Mutating a minibinder against cell division protein ZapA

The target is cell division protein ZapA from Clostridia.

Target sequence: MTNASQPKKVQVEIYNNTYNIKGNCDENHIRQVANYVDKKMNFIGQRNPHLSLKEIAVLTSINVADELFKLQNDYDKLVQVLEEGKKGIK

Starting binder sequence: DEEEAVKSLIRYFSRKFREALKAVEASAGGGESEEEKEKKKEALILAYRIIKRIIEIGLMTGGSSKESFRKLEKKAEAIFDLIYEYLQQ

Here is the predicted structure of the unmutated complex.
């Protein structure tokens, strides 16, 4: 019922706040991303109980970006190692 | 519950990668140089780190459904099998 060419509004709850997210993405994807962010914000908020919502959101964004860059870096290194192995560099 | 599933799956792959690392180290009769062994070990460690992150992200995004868990496990297993097969060449 939620497929195809129409704009989608998906209501999600993140860190005790409700948001309506619009996009061309699949509804299940939007919910998965929101759930991931919610869990990260709760984790960071529990460790930083005196920070404002804004500060926790910034820390969460930094954490997510850090994980993204680390994954990209590990992927790039793995590809490099495999390519070097195929060439048989002596 | 979700935390235990993550720990269990990560522990499973940690064991598989440790066994693969031992196999690479034990291949002294294969004529491989120490440099070749080190490259294979590096590839295994990187693959493990990638799989561990995929597991952590997947369980956080997919919740605790049995179907989501099985799909994640199969994905991680397929990645391991591909890397291990490549390194045996």
């Amino acid at each position: 019922m939620t497929n195809a060419s129409q704009p989608k509004k998906v209501q999600v709850e993140i860190y005790n706040n409700t948001y309506n997210i619009k996009g061309n993405c699949d509804e299940n994807h939007i919910r998965q991303v929101a759930n991931y962010v919610d869990k990260k914000m709760n984790f960071i908020g529990q460790r930083n109980p005196h920070l404002s919502l804004k500060e926790i959101a910034v820390l969460t964004s930094i954490n997510v970006a850090d994980e993204l860059f680390k994954l990209q870096n590990d992927y790039d290194k793995l590809v490099q190692v495999l390519e070097e192995g195929k060439k048989g560099i002596k | 519950d979700e935390e235990e599933a993550v720990k269990s799956l990560i522990r499973y792959f940690s064991r598989k990668f440790r066994e693969a690392l031992k196999a690479v180290e034990a291949s002294a009769g294969g004529g491989e140089s120490e440099e070749e062994k080190e490259k294979k070990k590096e590839a295994l460690i990187l693959a493990y780190r990638i799989i561990k992150r995929i597991i952590e992200i997947g369980l956080m995004t997919g919740g605790s459904s049995k179907e989501s868990f099985r799909k994640l496990e199969k994905k991680a297993e397929a990645i391991f099998d591909l890397i291990y097969e490549y390194l045996q060449q």

All structures and outcomes described here are computed predictions, and none has been confirmed by experiment.

Step 1 makes A43L + Y86F in the starting binder. A43 grazes ZapA's L78, V81 and L82, while Y86 rests against target L82 and K86 and hydrogen bonds to the L82 backbone. The variant ranks lower, so the starting design remains the current lead. No reliable binding arrangement is predicted. Leucine may crowd the target helix, and phenylalanine lacks the bonding hydroxyl, but the two effects cannot be separated.

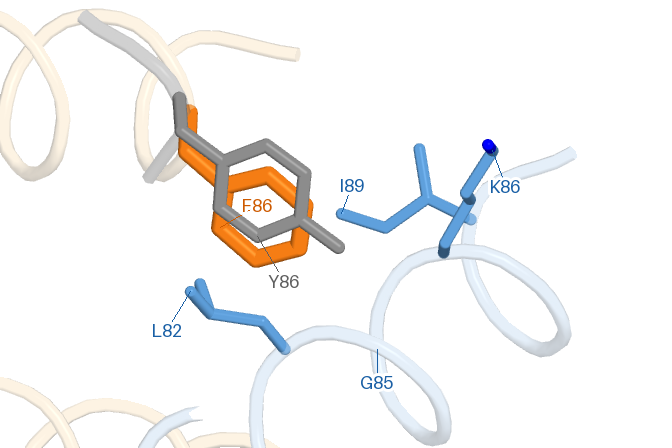
Binder mutation Y86F beside target L82, G85, K86 and I89, with the old side chain gray, the new one orange and target residues blue. Here and below, any dashes link polar atoms that lie close in one sampled model; the text follows the consensus of the predictions, so the two can differ.

Step 2 tries R49N + I57L + M60Q + I83W. R49 forms a salt bridge with target D74, I57 touches target Y36, and I83 skims target L78 and L82. M60 lies against ZapA's Y36, K39 and K40, with backbone hydrogen bonds to N35 and K39. This combination ranks lower and cannot be placed with confidence. Losing the charge pair or adding a bulky tryptophan could each contribute.

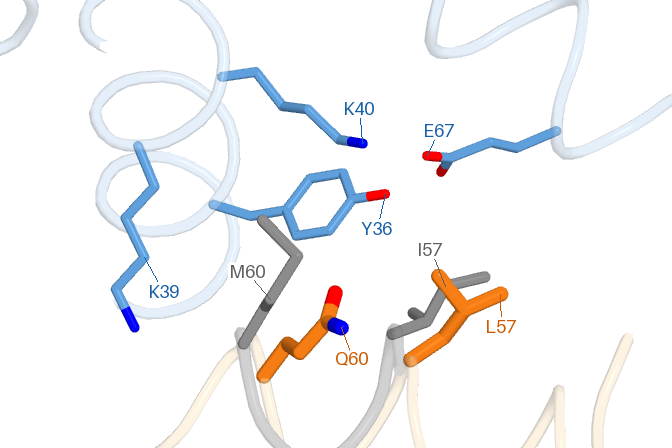
M60Q and I57L near target Y36, K39, K40 and E67.

Step 3 is R53K + M60E, replacing the arginine that touches target L71 and the methionine beside target Y36, K39 and K40. The ranking is essentially unchanged, and the current lead stays. K53 forms a salt bridge with target E67 but sits near the like charge of target K40. E60 keeps contact with ZapA's N35, Y36 and K39. Elsewhere, the binder's third helix gains some packing while Y86 loses its hydrogen bond, so gains and losses may cancel.

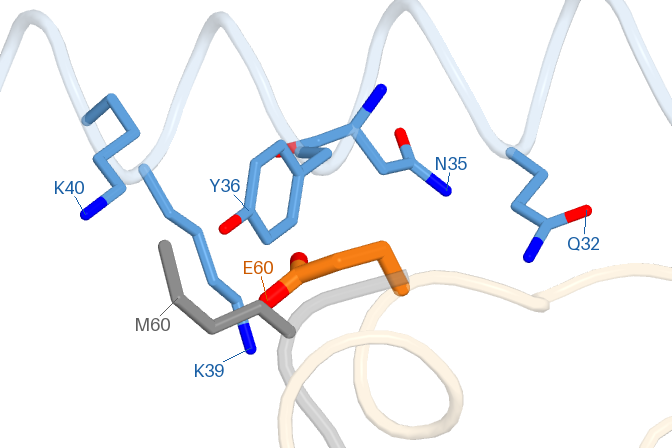
M60E among target Q32, N35, Y36, K39 and K40.

Step 4 combines K39I + E42Y + R53M + Y86N. The binder's K39 forms a salt bridge with target E84, while E42, R53 and Y86 meet target V81, L71 and L82, respectively. The result ranks lower, with no dependable placement. Removing a charge pair and an aromatic surface from the same end of the interface plausibly loosens it.

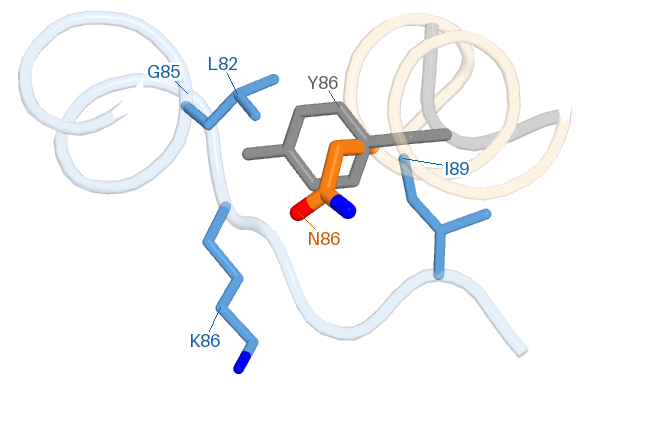
Y86N beside target L82, G85, K86 and I89.

In step 5, E2L + A43I alters two residues in only glancing contact, E2 with target K39 and A43 with target L78, V81 and L82. The design ranks lower, and its position on ZapA is uncertain. Light contact need not mean spare room: a branched isoleucine may not fit where alanine does, although E2L could also be responsible.

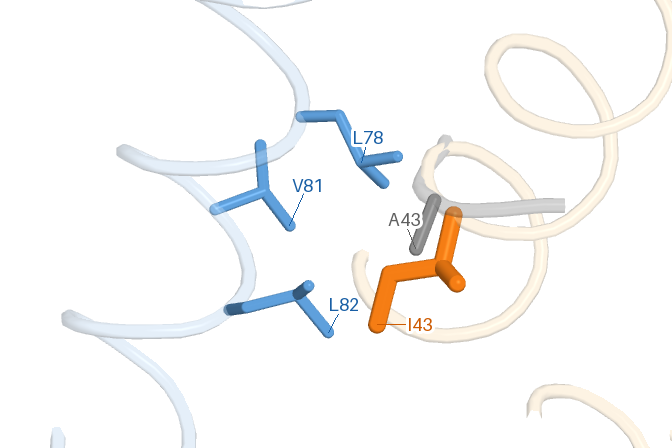
A43I facing target L78, V81 and L82.

Step 6 introduces L46E + R49K. L46 nestles against ZapA's D74, K77 and L78, and R49 pairs with that same aspartate. The pair ranks lower than the current lead, and no trustworthy complex emerges. Since lysine preserves the positive charge, the likelier cause is the glutamate, which replaces a hydrophobic side chain with a negative one beside target D74.

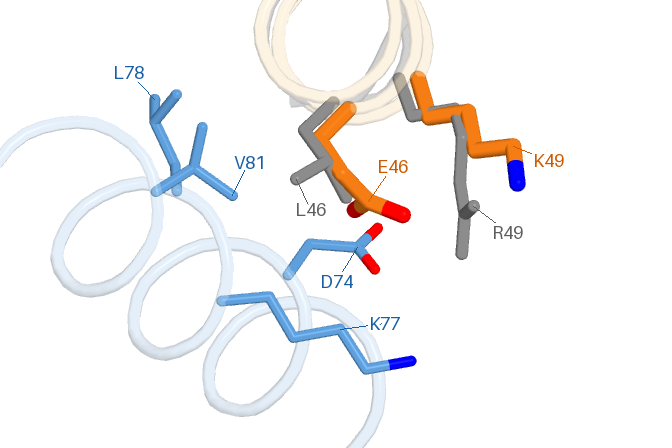
L46E + R49K, laid onto the earlier design's pose, near target D74, K77, L78 and V81.

Step 7 makes E36M + M60E + T61S + I83V. E36 has no stable contact, M60 lies on target Y36, K39 and K40, T61 touches target Q32 and Y36, and I83 just reaches target L78 and L82. The variant ranks higher, and all four mutations enter the current lead. E60 now forms a salt bridge with target K40 while still touching Y36. S61 keeps target Q32 and gains a backbone hydrogen bond to N35, V83 settles against target L78, and M36 has no steady partner. Binder Y86 trades its hydrogen bond for more packing. The new charge pair probably helps, but M60E brought no net gain in step 3, so its companions may matter too.

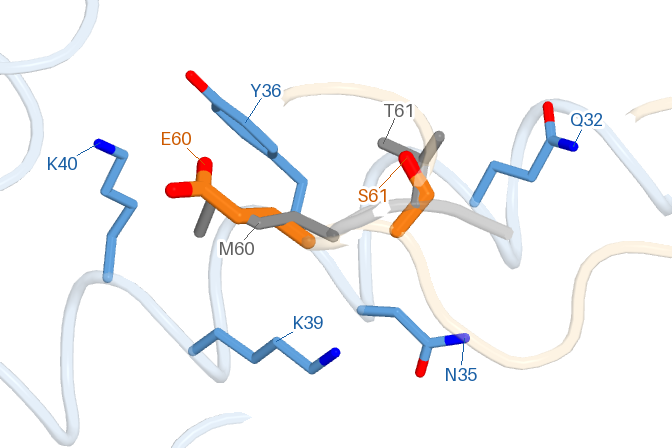
M60E and T61S with target Q32, N35, Y36, K39 and K40.

Step 8 tests A47G + R49K + R53H + Y86N. A47 brushes target L78, R49 and R53 form salt bridges with target D74 and E67, respectively, and Y86 covers target V81, L82 and G85. This set ranks lower. K49 preserves its salt bridge, whereas H53 retains only packing. N86 hydrogen bonds to target K86 but lets go of V81 and G85. These losses may explain the drop, as may glycine's tendency to destabilize a helix.

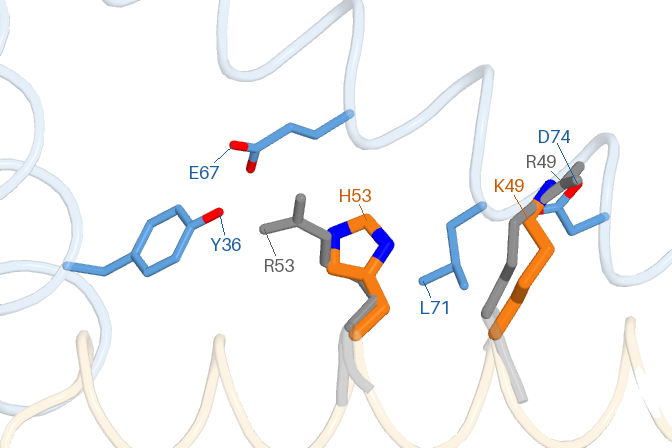
R53H and R49K near target Y36, E67, L71 and D74.

Step 9 is A43F + S61Y. A43 lies just within reach of target L78 and V81, and S61 contacts target Q32 and N35. The design ranks far lower and has no reliable docking position. Both mutations put a large ring in place of a small side chain, so crowding is a reasonable inference.

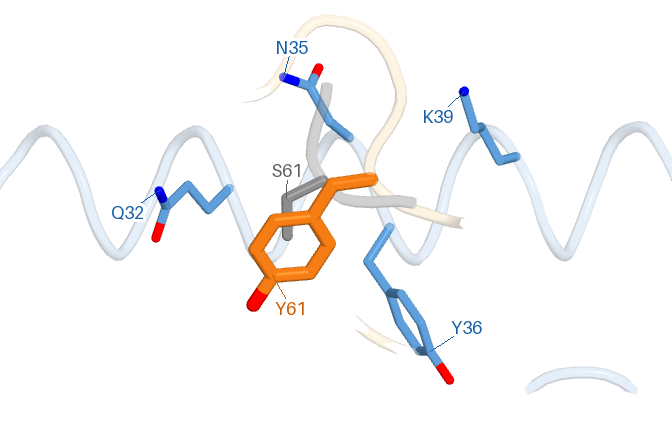
S61Y beside target Q32, N35, Y36 and K39.

Step 10 pairs L46H + Q89W. L46 sits against target D74, K77 and L78, while the terminal Q89 grazes target G85. The outcome is a lower rank. H46 hydrogen bonds to target D74 and still touches K77 but loses L78, and W89 finds no lasting contact. A polar bond may be poor compensation for hydrophobic packing here.

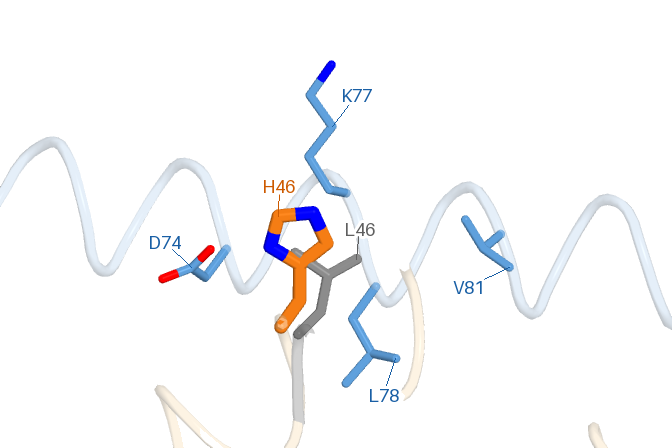
L46H with target D74, K77, L78 and V81.

Step 11 introduces I54H + Y86F. I54 has no steady partner, and Y86 rests on target V81, L82 and G85. Ranking higher, this variant becomes the current lead. H54 both lies against target Y75 and hydrogen bonds to it, F86 retains target L82 and G85, and binder M36 now reaches G85 as well. Engaging Y75 seems the likeliest benefit, though neither mutation is tested alone. Phenylalanine is tolerated here, which shifts suspicion in step 1 toward A43L.

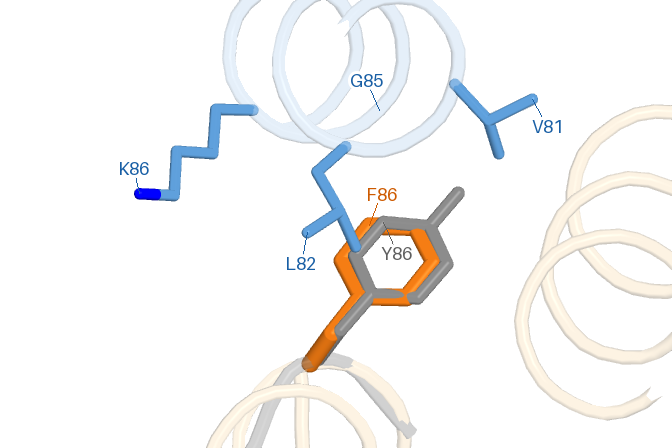
Y86F against target V81, L82, G85 and K86.

Step 12 combines E42M + A43F + I57D + S61T. E42 touches target V81, A43 skims the same helix, I57 meets target Y36, and S61 contacts target Q32 and N35. The variant ranks far lower, with no credible placement. A larger residue at binder position 43 again accompanies a loss, and aspartate is probably a poor substitute for isoleucine against an aromatic ring.

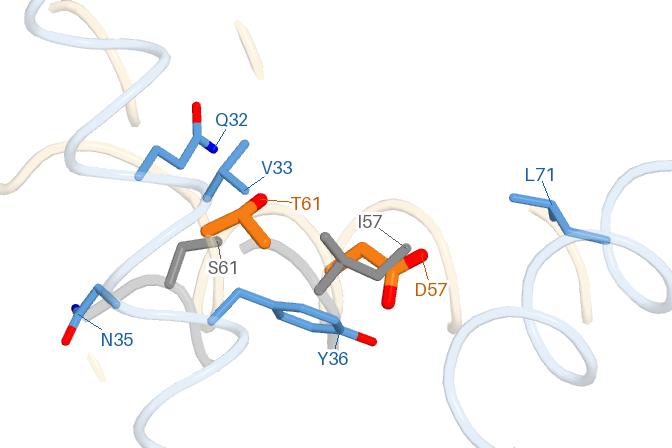
S61T and I57D, laid onto the earlier design's pose, near target Q32, V33, N35, Y36 and L71.

Step 13 makes I57R + E77D. I57 leans on target Y36, whereas binder E77 has no consistent contact with ZapA. This design ranks far lower, and its binding geometry is unresolved. Because E77D is a conservative change, the long, charged arginine is the more probable cause. Together with step 12, this suggests that position 57 suits neither charge.

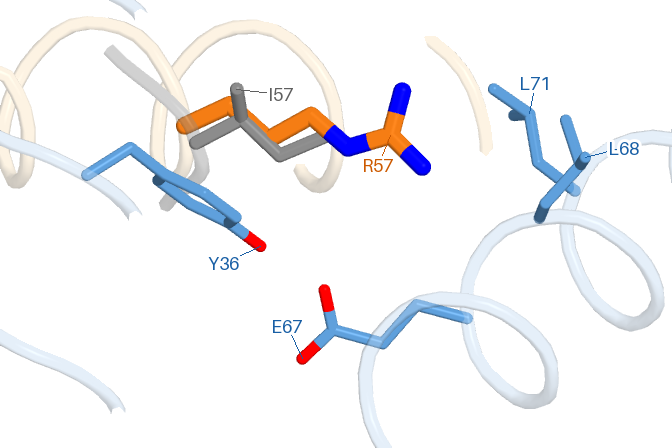
I57R among target Y36, E67, L68 and L71.

Step 14 tries M36N + H54R. M36 touches target G85, and H54 packs and hydrogen bonds with target Y75. The pair ranks far lower. Neither new residue holds a steady contact. Asparagine may be too short to reach, and arginine may fail to reproduce the fit of histidine's compact ring.

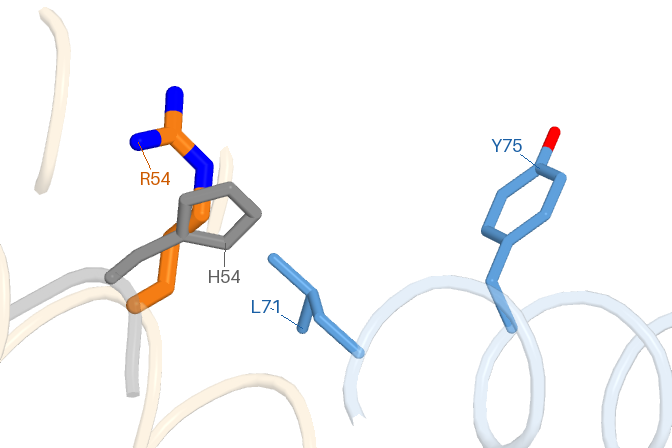
H54R near target L71 and Y75.

Step 15 is E42V + I50N + E60V + V83Y. I50 sits among ZapA's L71, D74, Y75 and L78, while E42, E60 and V83 touch target V81, Y36 and L78, respectively. The result ranks far lower and yields no convincing complex. A polar asparagine in the largely hydrophobic center is a plausible cause, though the other mutations may share the blame.

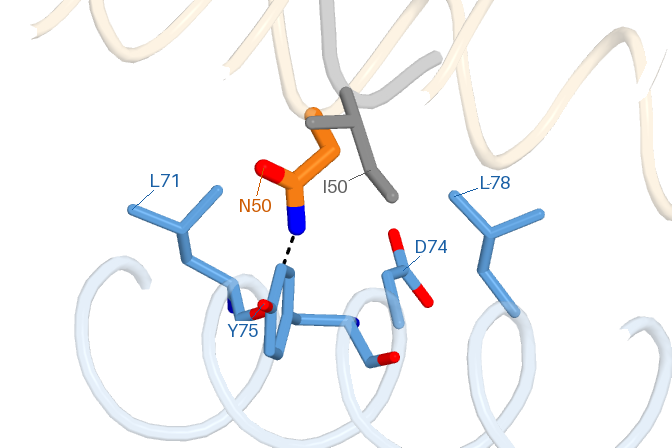
I50N facing target L71, D74, Y75 and L78.

Step 16 makes G63A + S65D in a binder loop, where neither residue has a stable target contact. The variant ranks higher, and both mutations are kept. A63 now rests against target Q32, which D65 only brushes. The added methyl group may extend the interface and restrain the loop, apparently outweighing a new approach of binder E60 to the like charge of target E67.

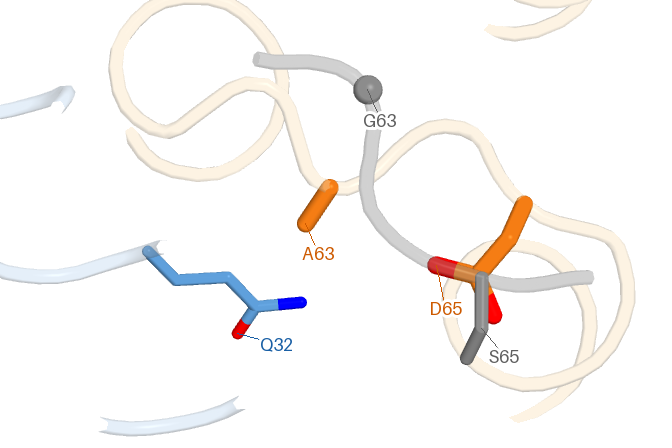
G63A + S65D beside target Q32, with the old binder laid onto the new pose.

The best design overall comes from step 16 and carries E36M + I54H + M60E + T61S + G63A + S65D + I83V + Y86F. It ranks far higher than the start, and its interface is predicted with confidence.

Final binder sequence: DEEEAVKSLIRYFSRKFREALKAVEASAGGGESEEMKEKKKEALILAYRIIKRHIEIGLESGASDKESFRKLEKKAEAIFDLVYEFLQQ

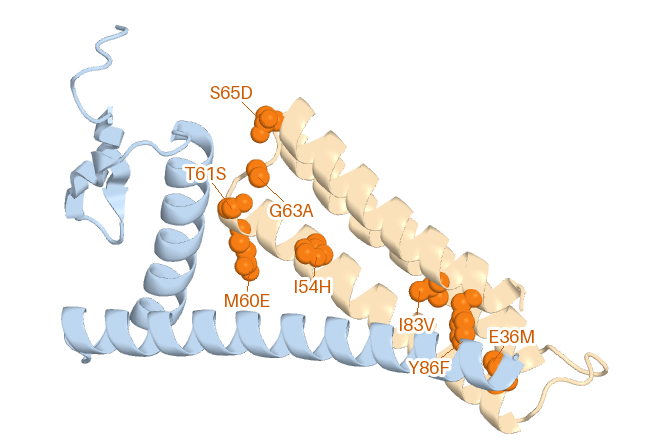
The whole final complex, with ZapA pale blue, the binder pale orange and side chains that differ from the start as orange spheres.

The predictions favor a binder whose second helix presents hydrophobic side chains: L46 and I50 against the target surface from L71 to L78, and I57 against target Y36. Around them, binder K39, R49 and E60 supply charges complementary to target E84, D74 and K40, respectively, and H54 engages target Y75. Small residues at binder positions 61 and 63 suit the region around target Q32. Toward the other end, nonpolar M36, V83 and F86 cover ZapA's L78, L82 and G85.

The predictions disfavor enlarging binder A43, placing a large ring at 61, putting polar or charged residues at 46, 50 or 57, and substituting arginine at 54 or asparagine at 86. Every step changes several residues at once, so these preferences are inferences from combinations.